User: The target is a TfoX N-terminal domain-containing protein: MRAAISKQTGLAEKEMFGGIAFLLGGNMAVGVHGEDLIVRVPPADTEALLREPGARPFTLSGRPMSAGWLLVAPPGYATEAGLRVWVARGVAFASSLPKKTPKRKR

The starting design is a 90-residue helical minibinder: GPEERELAYVQDTLFEIYAVLKDMAEDLEFVFEVLYELAKNATSKESLEEIIEMVEELGDDPELLEKIFKEHPSLKKSFEEIKEELKKKQ

What is the site like?

Reply: It spans several strands and their neighbouring loops, mixing hydrophobic and polar side chains. None of these binders has been made or assayed; structures and outcomes alike are computed.

User: Call the best design so far the parent sequence. Does the binder's Leu14Ile variant, in helix 1, bind less well than the start?

Reply: The start has no reliable pose, so Leu14's partners are unknown. Yes, predicted binding is weaker, and leucine stays. The variant cannot be placed either, so contacts offer no explanation.

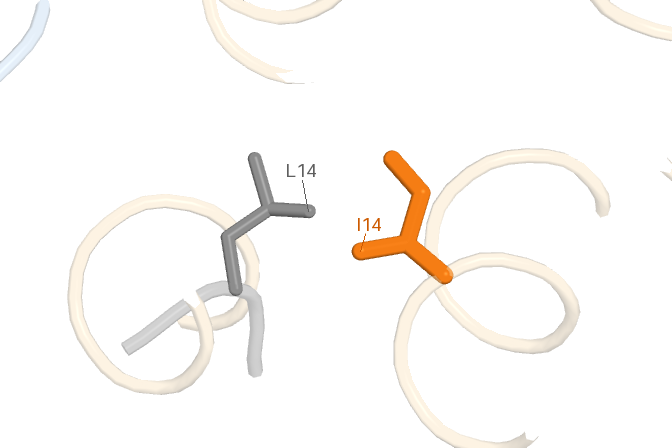
Leu14Ile, with the old side chain gray and the new orange; target residues, elsewhere blue, are too distant to draw. The close-ups each come from a single predicted structure, whose polar contacts are dashed; the text follows the consensus of the predictions, so the two can differ.

User: How does Val31Ala, in helix 2, affect the favourability of binding?

Reply: Val31's contacts are likewise uncertain. Predicted favourability rises, and this becomes the parent sequence. The binder now has a defined pose, with Ala31 grazing target Leu60; a smaller side chain may let the helix settle closer.

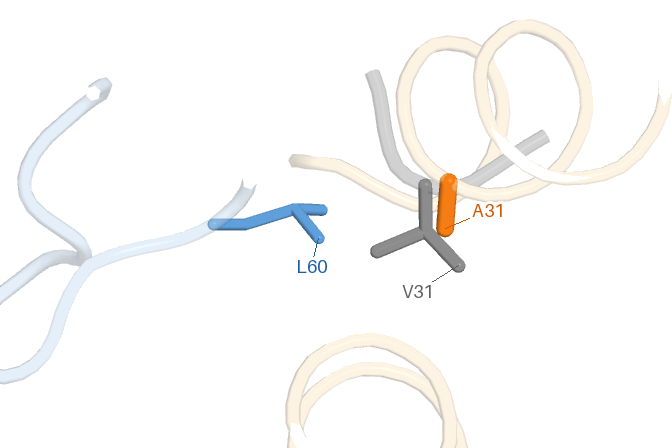
Val31Ala beside target Leu60.

User: Imagine only Glu50Val changes, in helix 3. How would affinity compare?

Reply: Glu50 just brushes target Phe17. Predicted affinity is comparable, so glutamate stays. Valine makes the same glancing contact, suggesting a peripheral position.

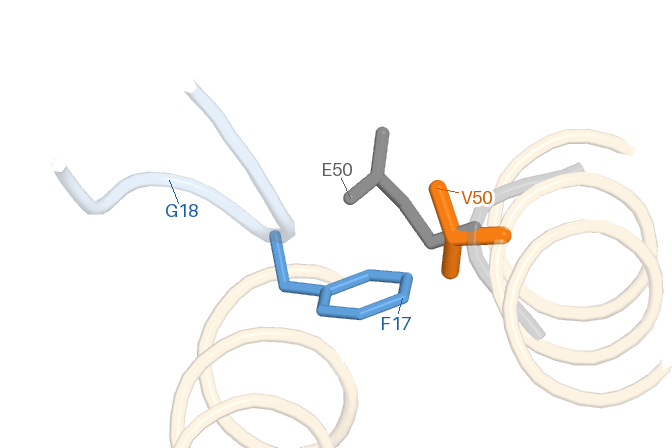
Glu50Val with target Phe17 and Gly18.

User: Does the Phe30Trp variant bind less well?

Reply: Phe30, in helix 2, rests against target Leu60 and Arg63. No, it is predicted to bind just as well, and is not kept. Tryptophan adds contact with target Met65 and a hydrogen bond to Leu60's backbone, but binder Glu16, Ala19 and Val20 lose contacts, perhaps cancelling the gain.

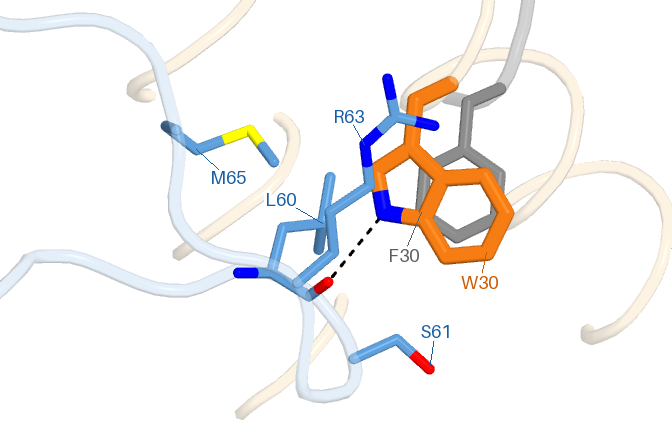
Phe30Trp with target Leu60, Ser61, Arg63 and Met65.

User: What does Asp27Gly do to the favourability of binding?

Reply: Asp27, in a binder loop, forms a salt bridge with target Arg63. Computed favourability falls sharply, so aspartate stays. No reliable pose remains; glycine removes the charge and may also loosen the loop.

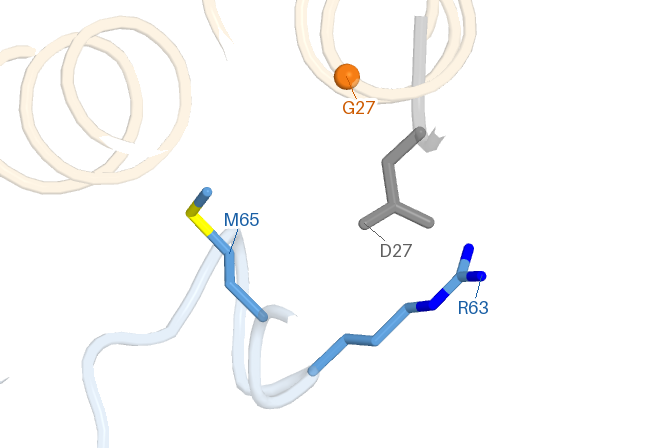
Asp27Gly overlaid on the parent's pose, with target Arg63 and Met65.

User: With Ala31Gln alone, how would affinity compare?

Reply: Ala31 lightly touches target Leu60. Predicted affinity is far lower, and alanine remains. The variant cannot be placed with confidence. Since valine also fares worse than alanine, space here is probably tight.

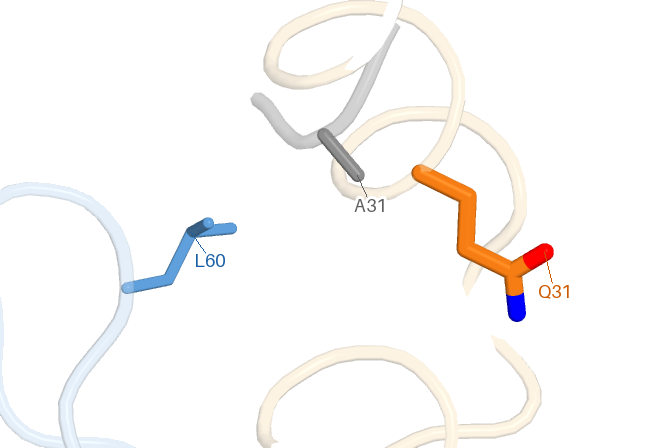
Ala31Gln overlaid on the parent's pose, with target Leu60.

User: Does Val20Ile, in helix 1, weaken binding?

Reply: Val20 lies against target Leu60 and Met65. No, predicted binding is similar, and valine stays. Isoleucine also reaches target Phe58, but binder Glu16 and Glu26 lose hydrogen bonds, which may offset the extra packing.

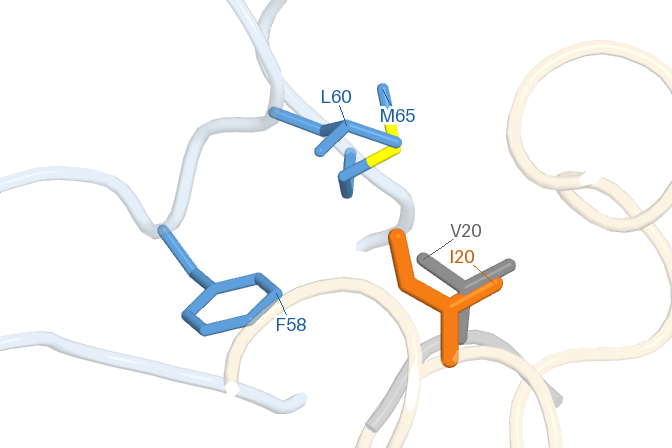
Val20Ile among target Phe58, Leu60 and Met65.

User: How is the favourability of binding affected by Glu57Asp?

Reply: Glu57, in helix 3, forms a salt bridge with target Lys14. Predicted favourability is essentially unaffected, so glutamate stays. Aspartate keeps the bridge despite its shorter reach.

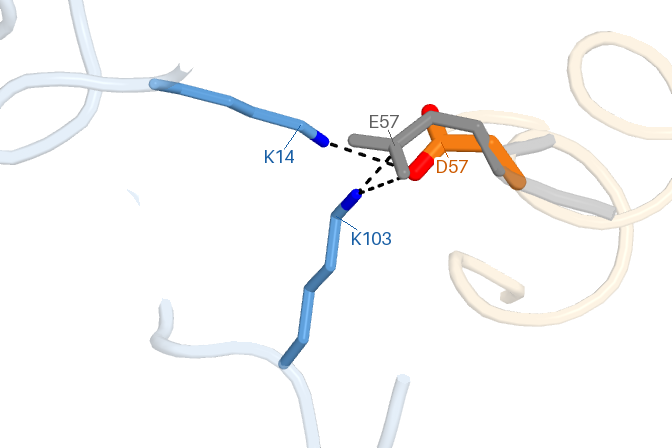
Glu57Asp with target Lys14 and Lys103.

User: Suppose the only mutation is Asp12Arg. How would affinity compare?

Reply: Asp12, in helix 1, touches and hydrogen-bonds to target His33. Predicted affinity is higher, and the mutation is carried forward. Arginine still contacts His33 and forms a salt bridge with target Asp36, while binder Tyr9 and Phe15 gain contacts. Replacing a negative charge with a positive one near that aspartate probably helps.

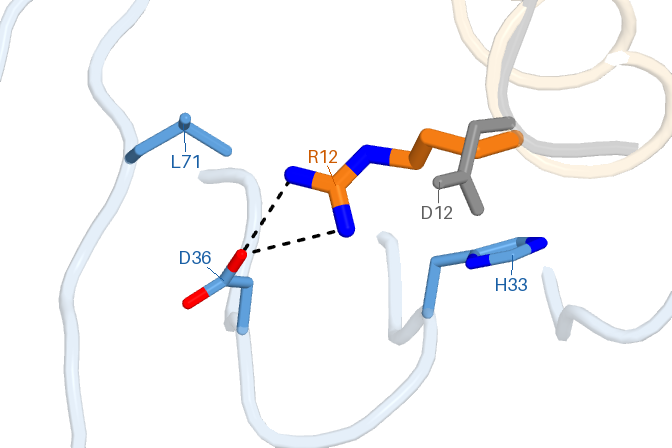
Asp12Arg with target His33, Asp36 and Leu71.

User: Does the Leu14His variant bind less well than this parent sequence?

Reply: Leu14 now sits against target Phe17. Yes, predicted binding is much weaker, so leucine stays. Histidine still meets Phe17, but contacts shift elsewhere, and binder Glu16 loses its hydrogen bond to target Ser61. Given isoleucine's result, both leucine's shape and its hydrophobicity may matter.

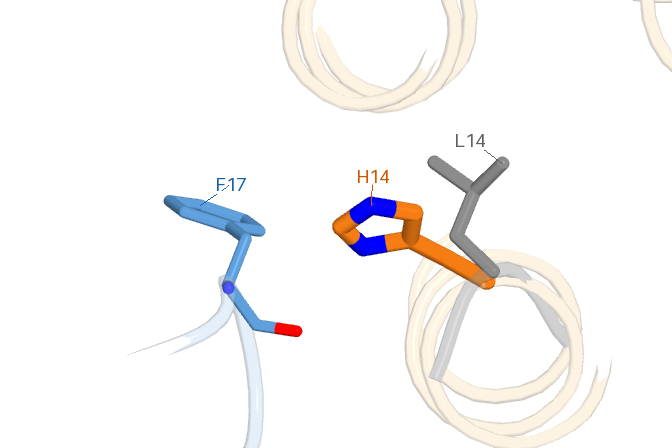
Leu14His beside target Phe17.

User: How does the favourability of binding respond to Asp27Ile?

Reply: In the current parent sequence, Asp27 touches target Met65 and hydrogen-bonds to Ser66's side chain and backbone. Modelled favourability drops steeply, and the mutation is discarded. The pose becomes uncertain. Like glycine, isoleucine has no side-chain hydrogen bonds to offer, a plausible reason for both losses.

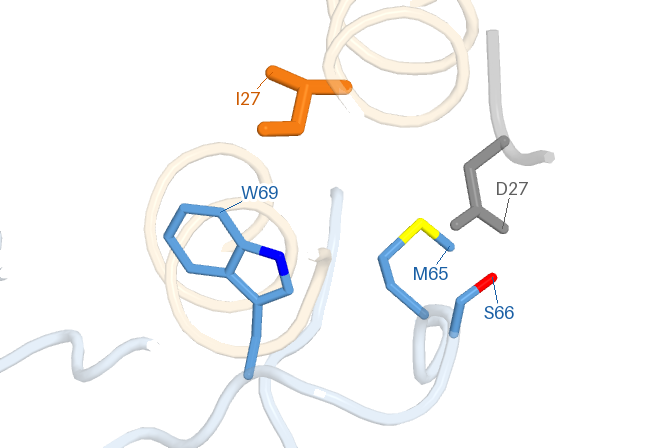
Asp27Ile overlaid on the parent's pose, with target Met65, Ser66 and Trp69.

User: Picture a variant differing only by Gly59Glu. How would its affinity compare?

Reply: Gly59, in helix 3, has no persistent target contact. Expected affinity is higher, making this the parent sequence. Glutamate has no steady partner either, but binder Glu57 gains a salt bridge with target Lys103, and binder Glu63 a hydrogen bond to target Thr101. The effect is probably indirect, as glutamate favours a helix more than glycine does.

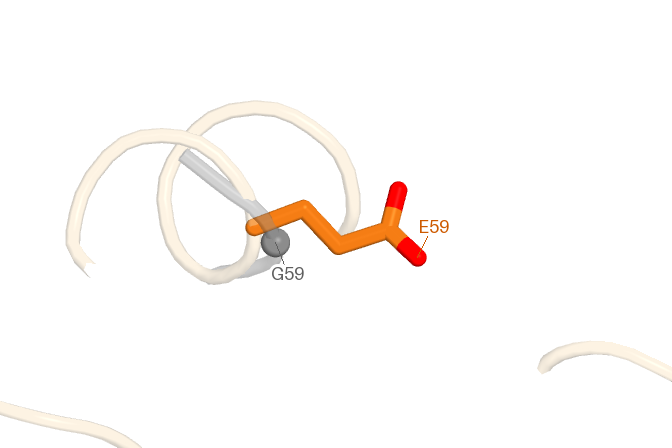
Gly59Glu, with no target residue near enough to draw.

User: Does the Ala19Ile variant bind less well?

Reply: Ala19, in helix 1, contacts target Met28 and Trp69. No, it is predicted to bind better, and isoleucine is kept. It retains both partners and adds target Phe58, probably filling this hydrophobic patch more completely.

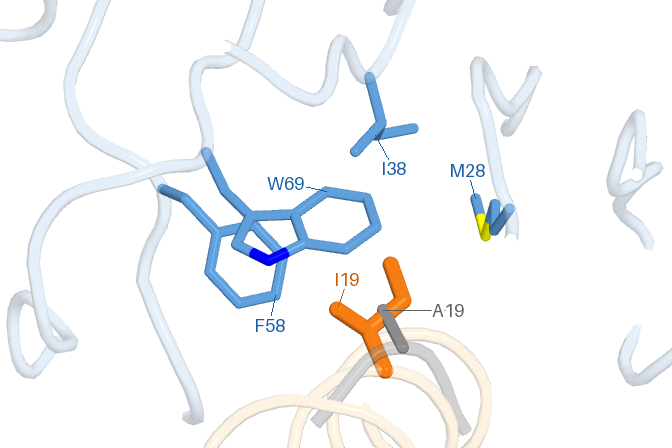
Ala19Ile among target Met28, Ile38, Phe58 and Trp69.

User: How does Glu50Asp affect the favourability of binding?

Reply: Glu50 still only skims target Phe17. Computed favourability hardly moves, and glutamate stays. Aspartate skims the same ring, again suggesting that little depends on this position.

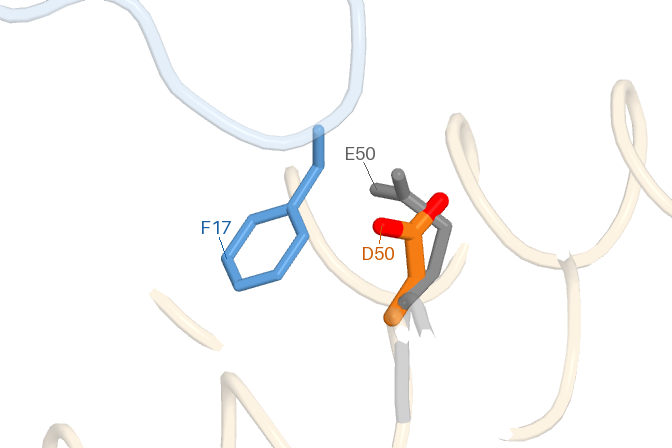
Glu50Asp near target Phe17.

User: If Gln11Leu were the only difference, how would affinity compare?

Reply: Gln11, in helix 1, leans on target Phe17. Predicted affinity is far lower, so glutamine stays. The binder adopts a different pose, in which leucine has no lasting target contact. Glutamine may help set the orientation, though the contacts do not show how.

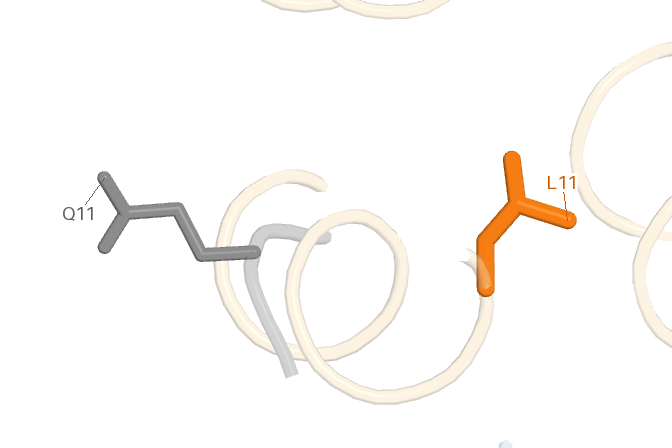
Gln11Leu, with the parent overlaid on the new pose and no target residue near enough to draw.

User: Does Met24Gln weaken binding?

Reply: Met24, in the loop after helix 1, contacts target Phe58, Met65, Ser66 and Trp69. No, predicted binding is about the same; methionine stays. Glutamine keeps only Trp69, so the other contacts seem to contribute little.

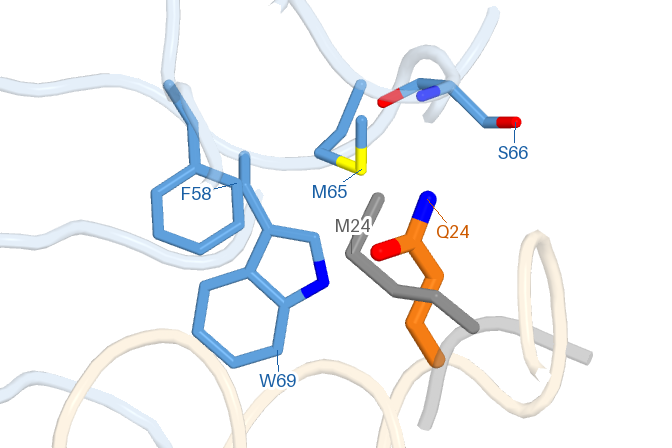
Met24Gln with target Phe58, Met65, Ser66 and Trp69.

User: What happens to the favourability of binding with Glu57Trp?

Reply: Glu57 pairs with the charge of target Lys14. Predicted favourability is roughly unchanged, and the mutation is not kept. Tryptophan rests on target Met16 instead, perhaps trading the salt bridge for packing.

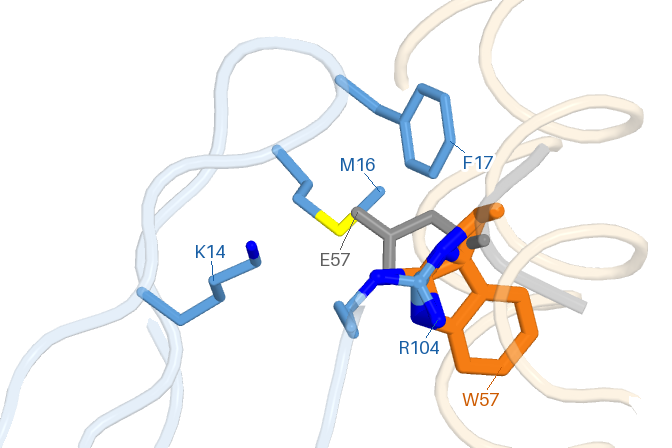
Glu57Trp with target Lys14, Met16, Phe17 and Arg104.

User: Imagine Glu57Gln instead. How would affinity compare with the parent sequence?

Reply: This replaces the same partner of target Lys14. Modelled affinity is comparable, and glutamate stays. Glutamine only grazes target Lys14, Met16 and Phe17, suggesting that neither the bridge nor replacement packing is essential.

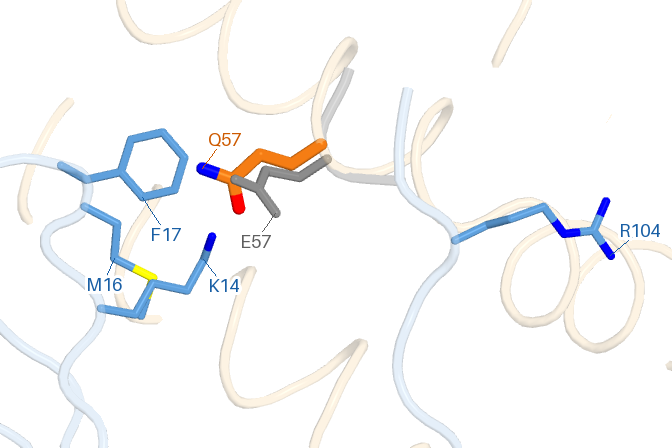
Glu57Gln with target Lys14, Met16, Phe17 and Arg104.

User: Does the Phe15Ser variant bind less well?

Reply: Phe15, in helix 1, lies across target Met16, Gly19, Ile20, His33 and Ile38. No, it is predicted to bind about as well; phenylalanine stays. Serine keeps only His33, but binder Ile19 now reaches target Met16 and Ile38, which may compensate for the missing ring.

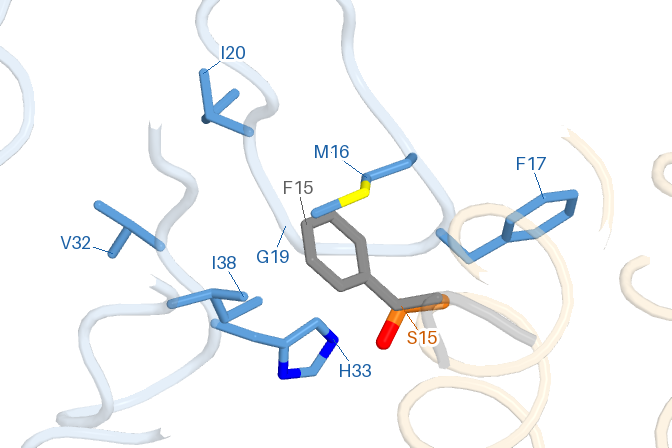
Phe15Ser with target residues including Met16, Ile20, His33 and Ile38.

User: Which design is best overall?

Reply: The one combining Asp12Arg, Ala19Ile, Val31Ala and Gly59Glu, which is predicted to bind far better than the start, with a confidently modelled interface. Its sequence is: GPEERELAYVQRTLFEIYIVLKDMAEDLEFAFEVLYELAKNATSKESLEEIIEMVEELEDDPELLEKIFKEHPSLKKSFEEIKEELKKKQ

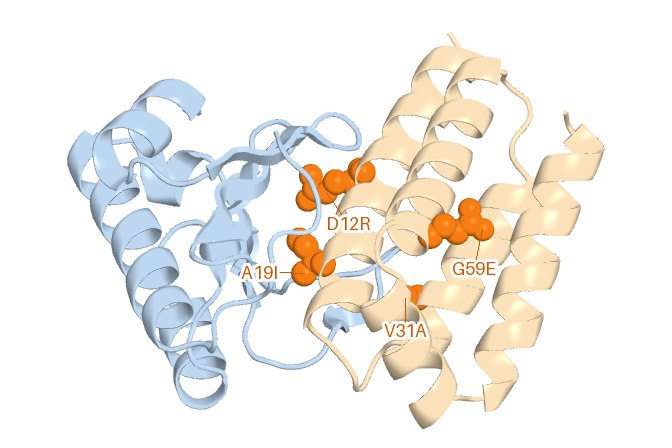
The final complex, with the target pale blue, the binder pale orange and the mutated side chains as orange spheres.

User: What does this target want from a binder?

Reply: The predictions favour hydrophobic packing bordered by matched polar groups. Binder Ile19 covers target Met28, Phe58 and Trp69, where it outperforms alanine. Binder Val20, Phe30 and Val34 line the target stretch from Leu60 to Met65, while binder Gln11 and Leu14 meet target Phe17.

Around that core, they favour arginine at binder position 12, facing target Asp36, and aspartate at 27, hydrogen-bonding to target Ser66. Binder Asp23 also forms salt bridges with target Arg40 and Lys100, though no variant probes it. Small alanine suits binder position 31, and helix-friendly glutamate beats glycine at 59.

The predictions argue against bulk at binder position 31, losing Asp27, isoleucine or histidine at 14, and leucine at 11. Positions 15, 20, 24, 30, 50 and 57 tolerate the mutations tried without improving, so added contacts alone do not promise stronger predicted binding.